How does a small protein hold on to the edge of a β-strand? The backbone there offers hydrogen bonds to almost any strand that lines up beside it, so recognition must also come from side chains, which face a patchwork of greasy, polar and charged neighbours. That is the problem posed by this site on a thioesterase from Betaproteobacteria.

The target sequence: MPRLKLNMPDGVDFQTRLTVRVTDLNYGGHLGNQALLGLLHEARLQFLRALGFDELGTADRPGLIQADAQVAFRSEAFAGDDLTIKLTACDVERTHFDLYYEVRTDERLVAQAKTNLAFFDYSKRKTTAVPDAFLAALDLQRMKK

Our starting design, an 81-residue minibinder: MNYTPEEQAVLDRARARAIQYMEELGLEYLYPNMSFDYDAGTKNLFAYLDNGEPDLLQFNLAEFPSLDEVVDKIVEIFAKA

Co-folded model of the target and the binder:
């Protein structure tokens, strides 16, 4: 059966823990596709806020929009599982970058994903350049390790 | 699933384009395992390979020039899977 292959980058820029809830399950009793996207979204929001950014933007900084996602499921997860989600930013272009996600419960790999994110001015409804403040904050985040 | 007429039109075009592009590339074997879903409110097109808990692609159609270009990219990504 064909399966997505993602070239996971080295390193970890951020990590968080999120618990699978009963409302995250599909009718087969496992963590569902849409619910996983929601958990990745929560992890991304935490990462961005740690760097001083909000997805909707602030007076001084642009927001972000998700242009696309690729999610590769590796194993099932169940309600009550504690997920460790590790995030790595890379492939920074003029307006976009990739965010990679590795999702584990204990040592078992649950999923791997990539989202392409654009910096976005919601008031003008157009993409904007990756801010220098984002690059500086990312460098500082990496020094904490 | 109850789709609006707009959503059904996007899905019908996506499926038709995917079939056409797969035939051009000799990738017809992907047909049984590929499916689409679309939410007009968010403009998110979802594509799945395999049934059950399949691998997932998502594209915000507002961020791309056309539906056909997105569908072609989806076919190319799944061909490499």

Every structure and binding outcome here is computed, and none comes from an experiment. In the starting model, the binder's third strand pairs with the target's backbone at A67, A69 and V71. Each step mutates the best design so far, which we call the template.

What do E53D and E63D together do to the binder's affinity for the target?

Prediction: They lower it sharply. In the template, these loop glutamates flank the pairing strand, with E53 hydrogen-bonding to target N26 and E63 resting on target A67. Aspartate keeps the charge but shortens the reach, and the variant has no reliable bound arrangement. We cannot assign the damage to either mutation alone.

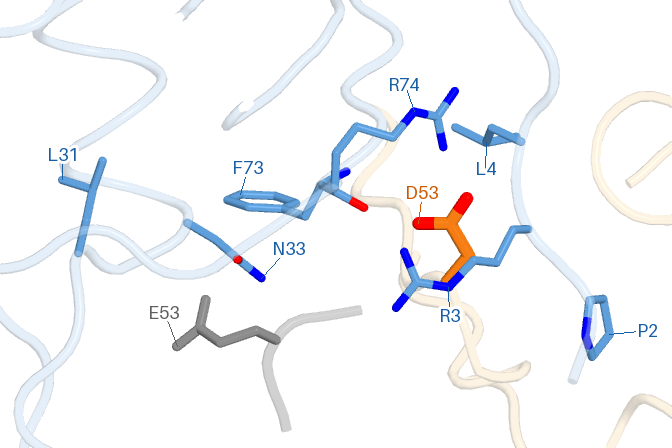
E53D laid onto the template's pose, with the old side chain gray, the new one orange, and target residues including R3, N33 and R74 blue. The close-ups each come from a single predicted structure, whose polar contacts are dashed; the discussion ignores those that don't recur across predictions.

Should we consider Y48L a downgrade from the template?

Prediction: Yes, a severe one. From the binder's second strand, Y48 lies against target N33 and hydrogen-bonds to Q34. With leucine, the binder cannot be placed with confidence. A small aliphatic group plausibly serves these two amides less well than a ring bearing a hydroxyl.

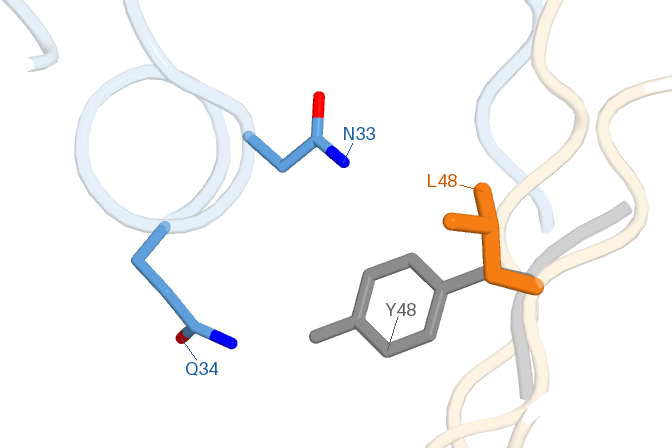
Y48L laid onto the template's pose, beside target N33 and Q34.

How is the thermodynamic favourability of binding affected by Y48Q with D55N?

Prediction: It goes down steeply. Besides replacing the tyrosine, this step alters binder D55, which touches target L4 and A72 and hydrogen-bonds to the backbone of L4 and F73. No dependable complex emerges. Losing Y48 might be explanation enough, so we learn little about asparagine at 55.

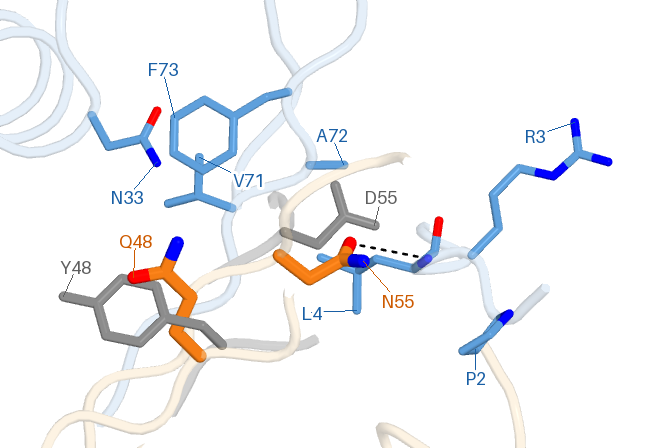
D55N and Y48Q, with target L4, N33, A72 and F73.

Would D55E with L57M be expected to raise or lower binding?

Prediction: Lower it, most likely by a lot. Both positions lie on the pairing strand and contact target L4, and L57 also meets target Q70. Two longer, more flexible side chains may fit poorly here, but without a trustworthy pose that remains a guess.

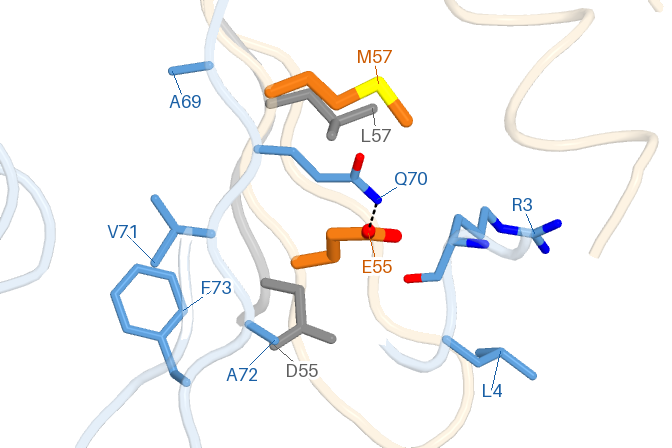
D55E and L57M, with target L4, Q70, A72 and F73.

Would E63Q with F64L tighten or loosen the grip on the target?

Prediction: Loosen it greatly. In the loop after the pairing strand, binder E63 leans on target A67, while F64 only grazes A67 and D68. The variant finds no convincing placement, and those modest contacts do not explain so large a loss.

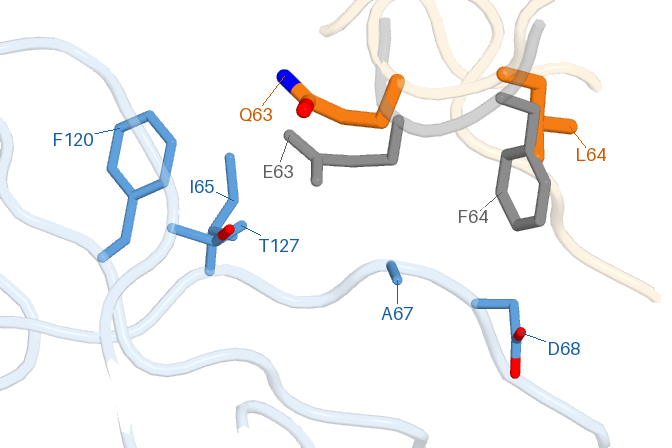
E63Q and F64L laid onto the template's pose, near target I65, A67 and D68.

What does P54Y do to affinity?

Prediction: Nothing meaningful. At the start of the pairing strand, proline skims target N33 and F73, and tyrosine merely adds a brush with V71. Binder D55 loses its contact with target A72 and its hydrogen bond to F73, hinting that neither is essential. We keep the starting template.

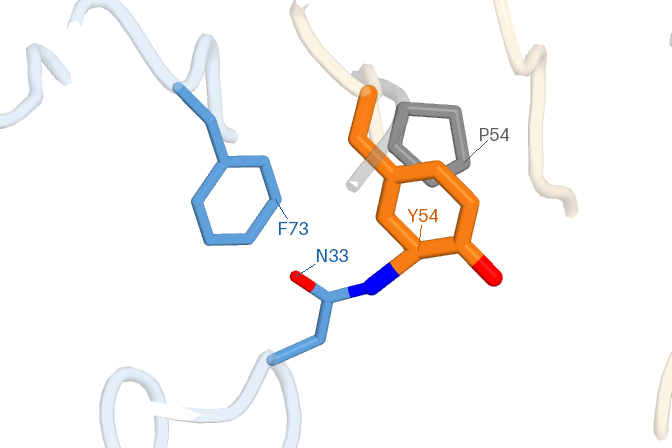
P54Y beside target N33 and F73.

Is the D55I variant a downgrade from the template?

Prediction: No, an upgrade. Isoleucine stays against target L4 while giving up aspartate's hydrogen bonds and its A72 contact. Nearby, binder P54 gains a backbone hydrogen bond with target F73, and binder E53 meets R3 and forms a salt bridge with R74, although binder L56 and A81 lose packing on V71 and R3, respectively. A nonpolar neighbour probably suits L4 and lets the strands pair further. D55I enters the template.

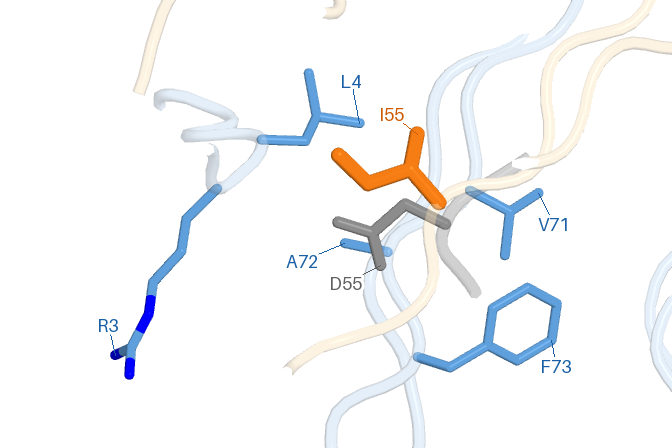
D55I among target R3, L4, A72 and F73.

How does the favourability of binding respond to P54R with I55Y?

Prediction: It goes up. Arginine keeps the backbone bond and packing with target F73 and adds a hydrogen bond to N33. Tyrosine spans target L4 and A72, where isoleucine reaches only L4. Binder I77 also gains contact with L4, while E53 leaves target R3. Either mutation could be responsible, and we carry both forward.

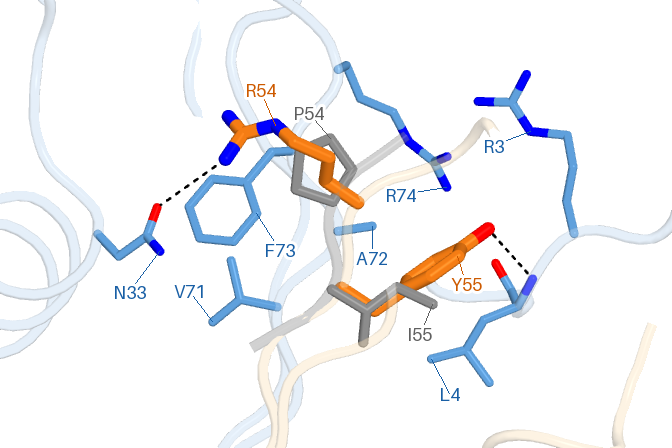
P54R and I55Y, with target L4, N33, A72 and F73.

Relative to this template, should N60I raise or lower binding?

Prediction: Most likely lower it, and drastically. Binder N60 holds the far end of the pairing strand, touching target A67 and sharing a backbone hydrogen bond with it. Isoleucine could make that bond in principle, yet no credible pose results. Perhaps its branched side chain disfavours the local backbone shape.

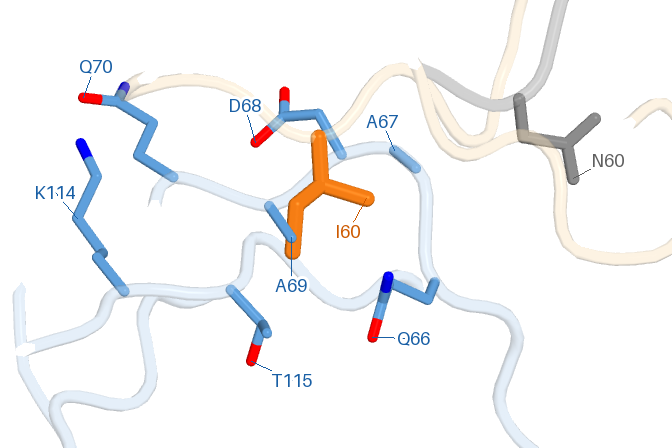
N60I laid onto the template's pose, near target Q66, A67 and D68.

Would E63M tighten or loosen the grip?

Prediction: Tighten it considerably. In the current template, this loop residue sits against target I65 and A67, and methionine keeps the same partners. The likely difference is chemical: pressing a carboxylate onto hydrocarbon strips away its water without compensation, whereas burying methionine is favourable. E63M joins the template.

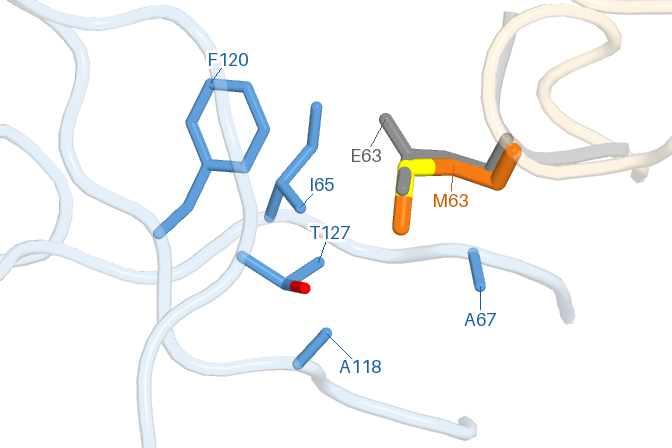
E63M, with target I65, A67, A118 and F120.

What do F64D and I77L do to affinity?

Prediction: They lower it. Binder F64 now rests on target A67 and D68, but aspartate makes no lasting contact, possibly because D68 repels it. On the third helix, residue 77 trades target L4 and Q70 for M1 and R3. Despite new contacts with target L4 and K5 elsewhere, the template's salt bridge from binder R54 to target E76 is lost. Either mutation may contribute.

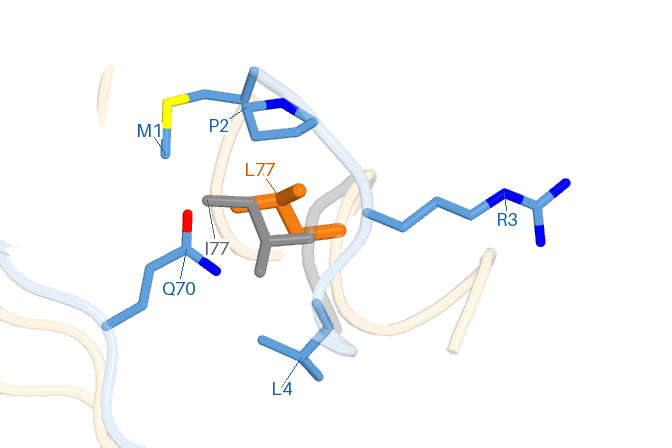
I77L, with target M1, R3, L4 and Q70.

Should R54W count as a downgrade?

Prediction: Yes. Tryptophan preserves the backbone bond and packing with target F73, but forfeits the hydrogen bond to N33 and the salt bridge to E76. Because this mutation comes alone, it suggests that arginine's charged tip supplies something bulk cannot.

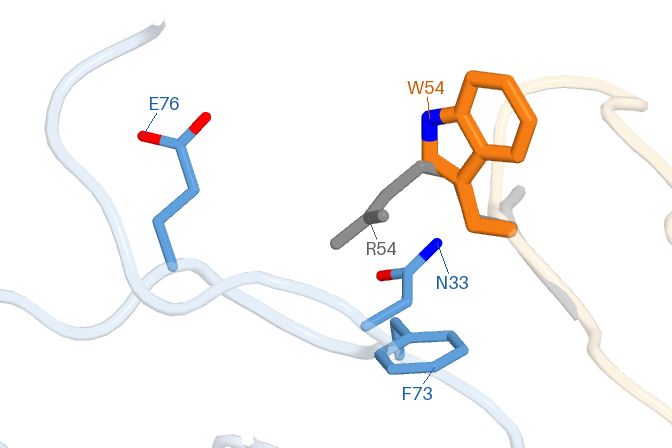
R54W beside target N33, F73 and E76.

How is the favourability of binding affected by A81W?

Prediction: It goes down. The binder's terminal alanine hardly reaches target R3 and L4, and tryptophan settles against both, while binder N51 picks up target M1. However, binder Q58 loses target D68, and I77 loses Q70. Extra contact at the rim seems to cost some fit along the central strand.

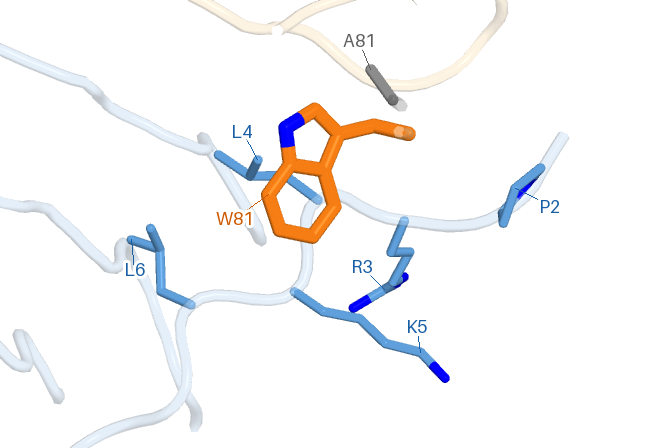
A81W near target P2, R3, L4 and K5.

Would we expect Q58M to raise or lower binding?

Prediction: Neither, most likely. Midway along the pairing strand, methionine keeps glutamine's backbone bond with target A69 and its contact with D68. It exchanges the hydrogen bond to Q66 for packing against Q66 and A69, while binder I77 loses target Q70. The trade appears even, and Q58 stays.

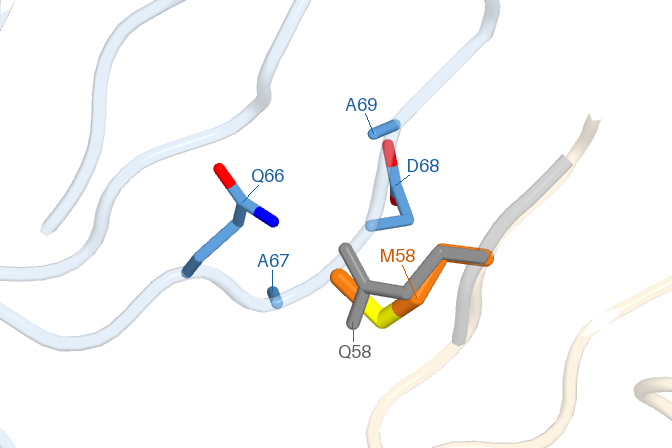
Q58M alongside target Q66, A67, D68 and A69.

Would F64Y tighten or loosen the binder's hold?

Prediction: Probably neither. The ring remains on target A67, and a hydrogen bond to D68 replaces packing there. Binder Q58 also loses its contact with D68. The new bond may only repay those losses, and the template keeps F64.

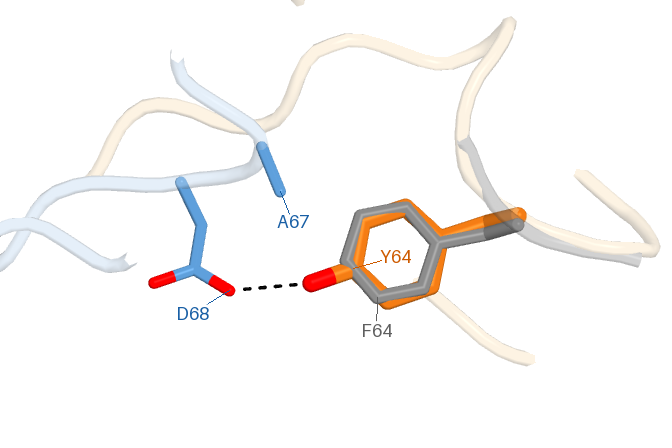
F64Y beside target A67 and D68.

What happens to affinity with Y55D and Q58N?

Prediction: It falls a long way. Aspartate contacts target R3 and L4 and bonds to the L4 backbone, but gives up A72. Asparagine retains the bonds to target Q66 and A69 but loses D68. Although a few contacts form elsewhere, binder R54 loses its N33 hydrogen bond, F73 packing and E76 salt bridge, so some of the harm may pass through a neighbour.

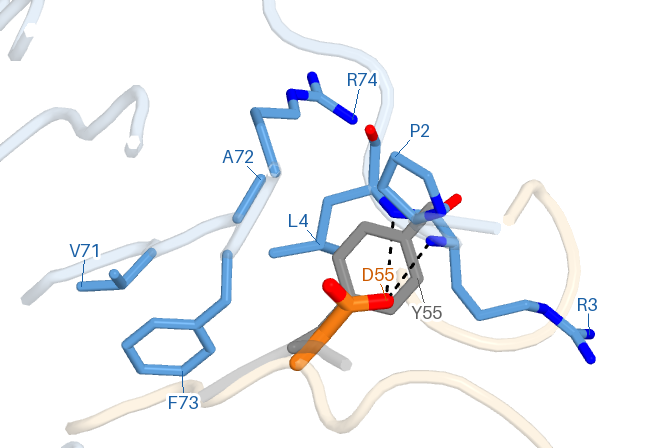
Y55D among target R3, L4, A72 and F73.

Is R54F with F64K a downgrade from the template?

Prediction: Yes, a large one. Phenylalanine lies against target N33 and F73 and keeps the backbone bond, but cannot replace arginine's polar links. Lysine has no persistent contact where F64 covers target A67 and D68. New links from binder N60 to target Q66 and from binder K73 to target D68 apparently fail to compensate. Both losses echo earlier steps, though we cannot separate them.

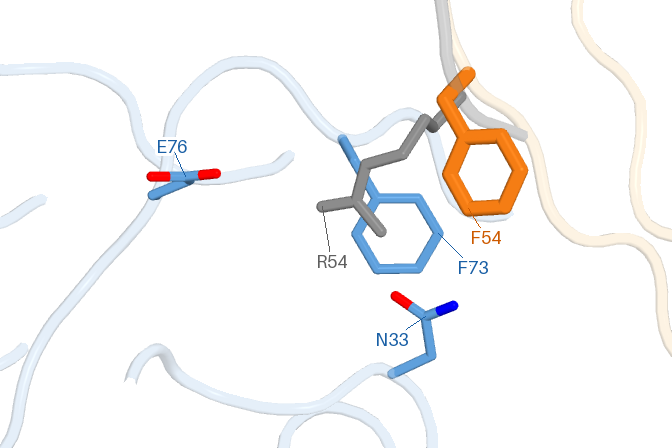
R54F beside target N33, F73 and E76.

The best design overall therefore carries P54R, D55Y (by way of isoleucine) and E63M. It is predicted to bind far better than the start, with a confidently modelled interface.

Its sequence: MNYTPEEQAVLDRARARAIQYMEELGLEYLYPNMSFDYDAGTKNLFAYLDNGERYLLQFNLAMFPSLDEVVDKIVEIFAKA

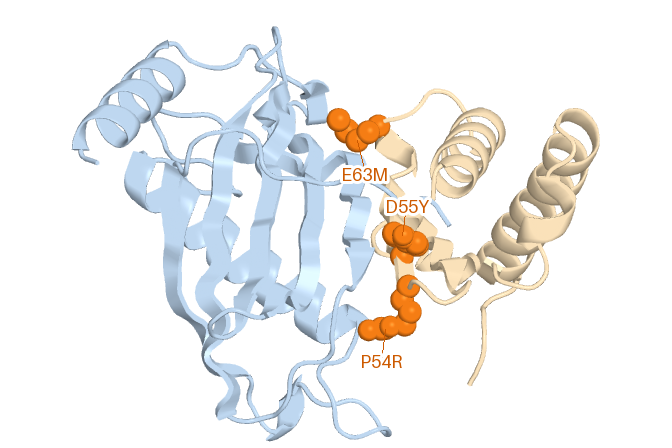
The whole final complex, with the target pale blue, the binder pale orange, and the side chains changed by P54R, D55Y and E63M as orange spheres.

So what does this target want from a binder? The predictions favour a strand whose positions 54, 56, 58 and 60 pair with the backbone of target F73, V71, A69 and A67. At one end, they favour arginine at 54, reaching target N33 and E76, and a hydrophobic or aromatic residue at 55 against target L4. At the other, they favour methionine at 63 over target I65 and A67, the clearest single gain, and an aromatic ring at 64. Position 58 accepts glutamine or methionine, while Y48 and N60 are best retained.

The predictions discourage acidic side chains at 55 and 63, an aromatic replacement for R54, and tryptophan at the binder's C-terminus. Charge at 64 also looks unfavourable, although that evidence comes only from paired mutations.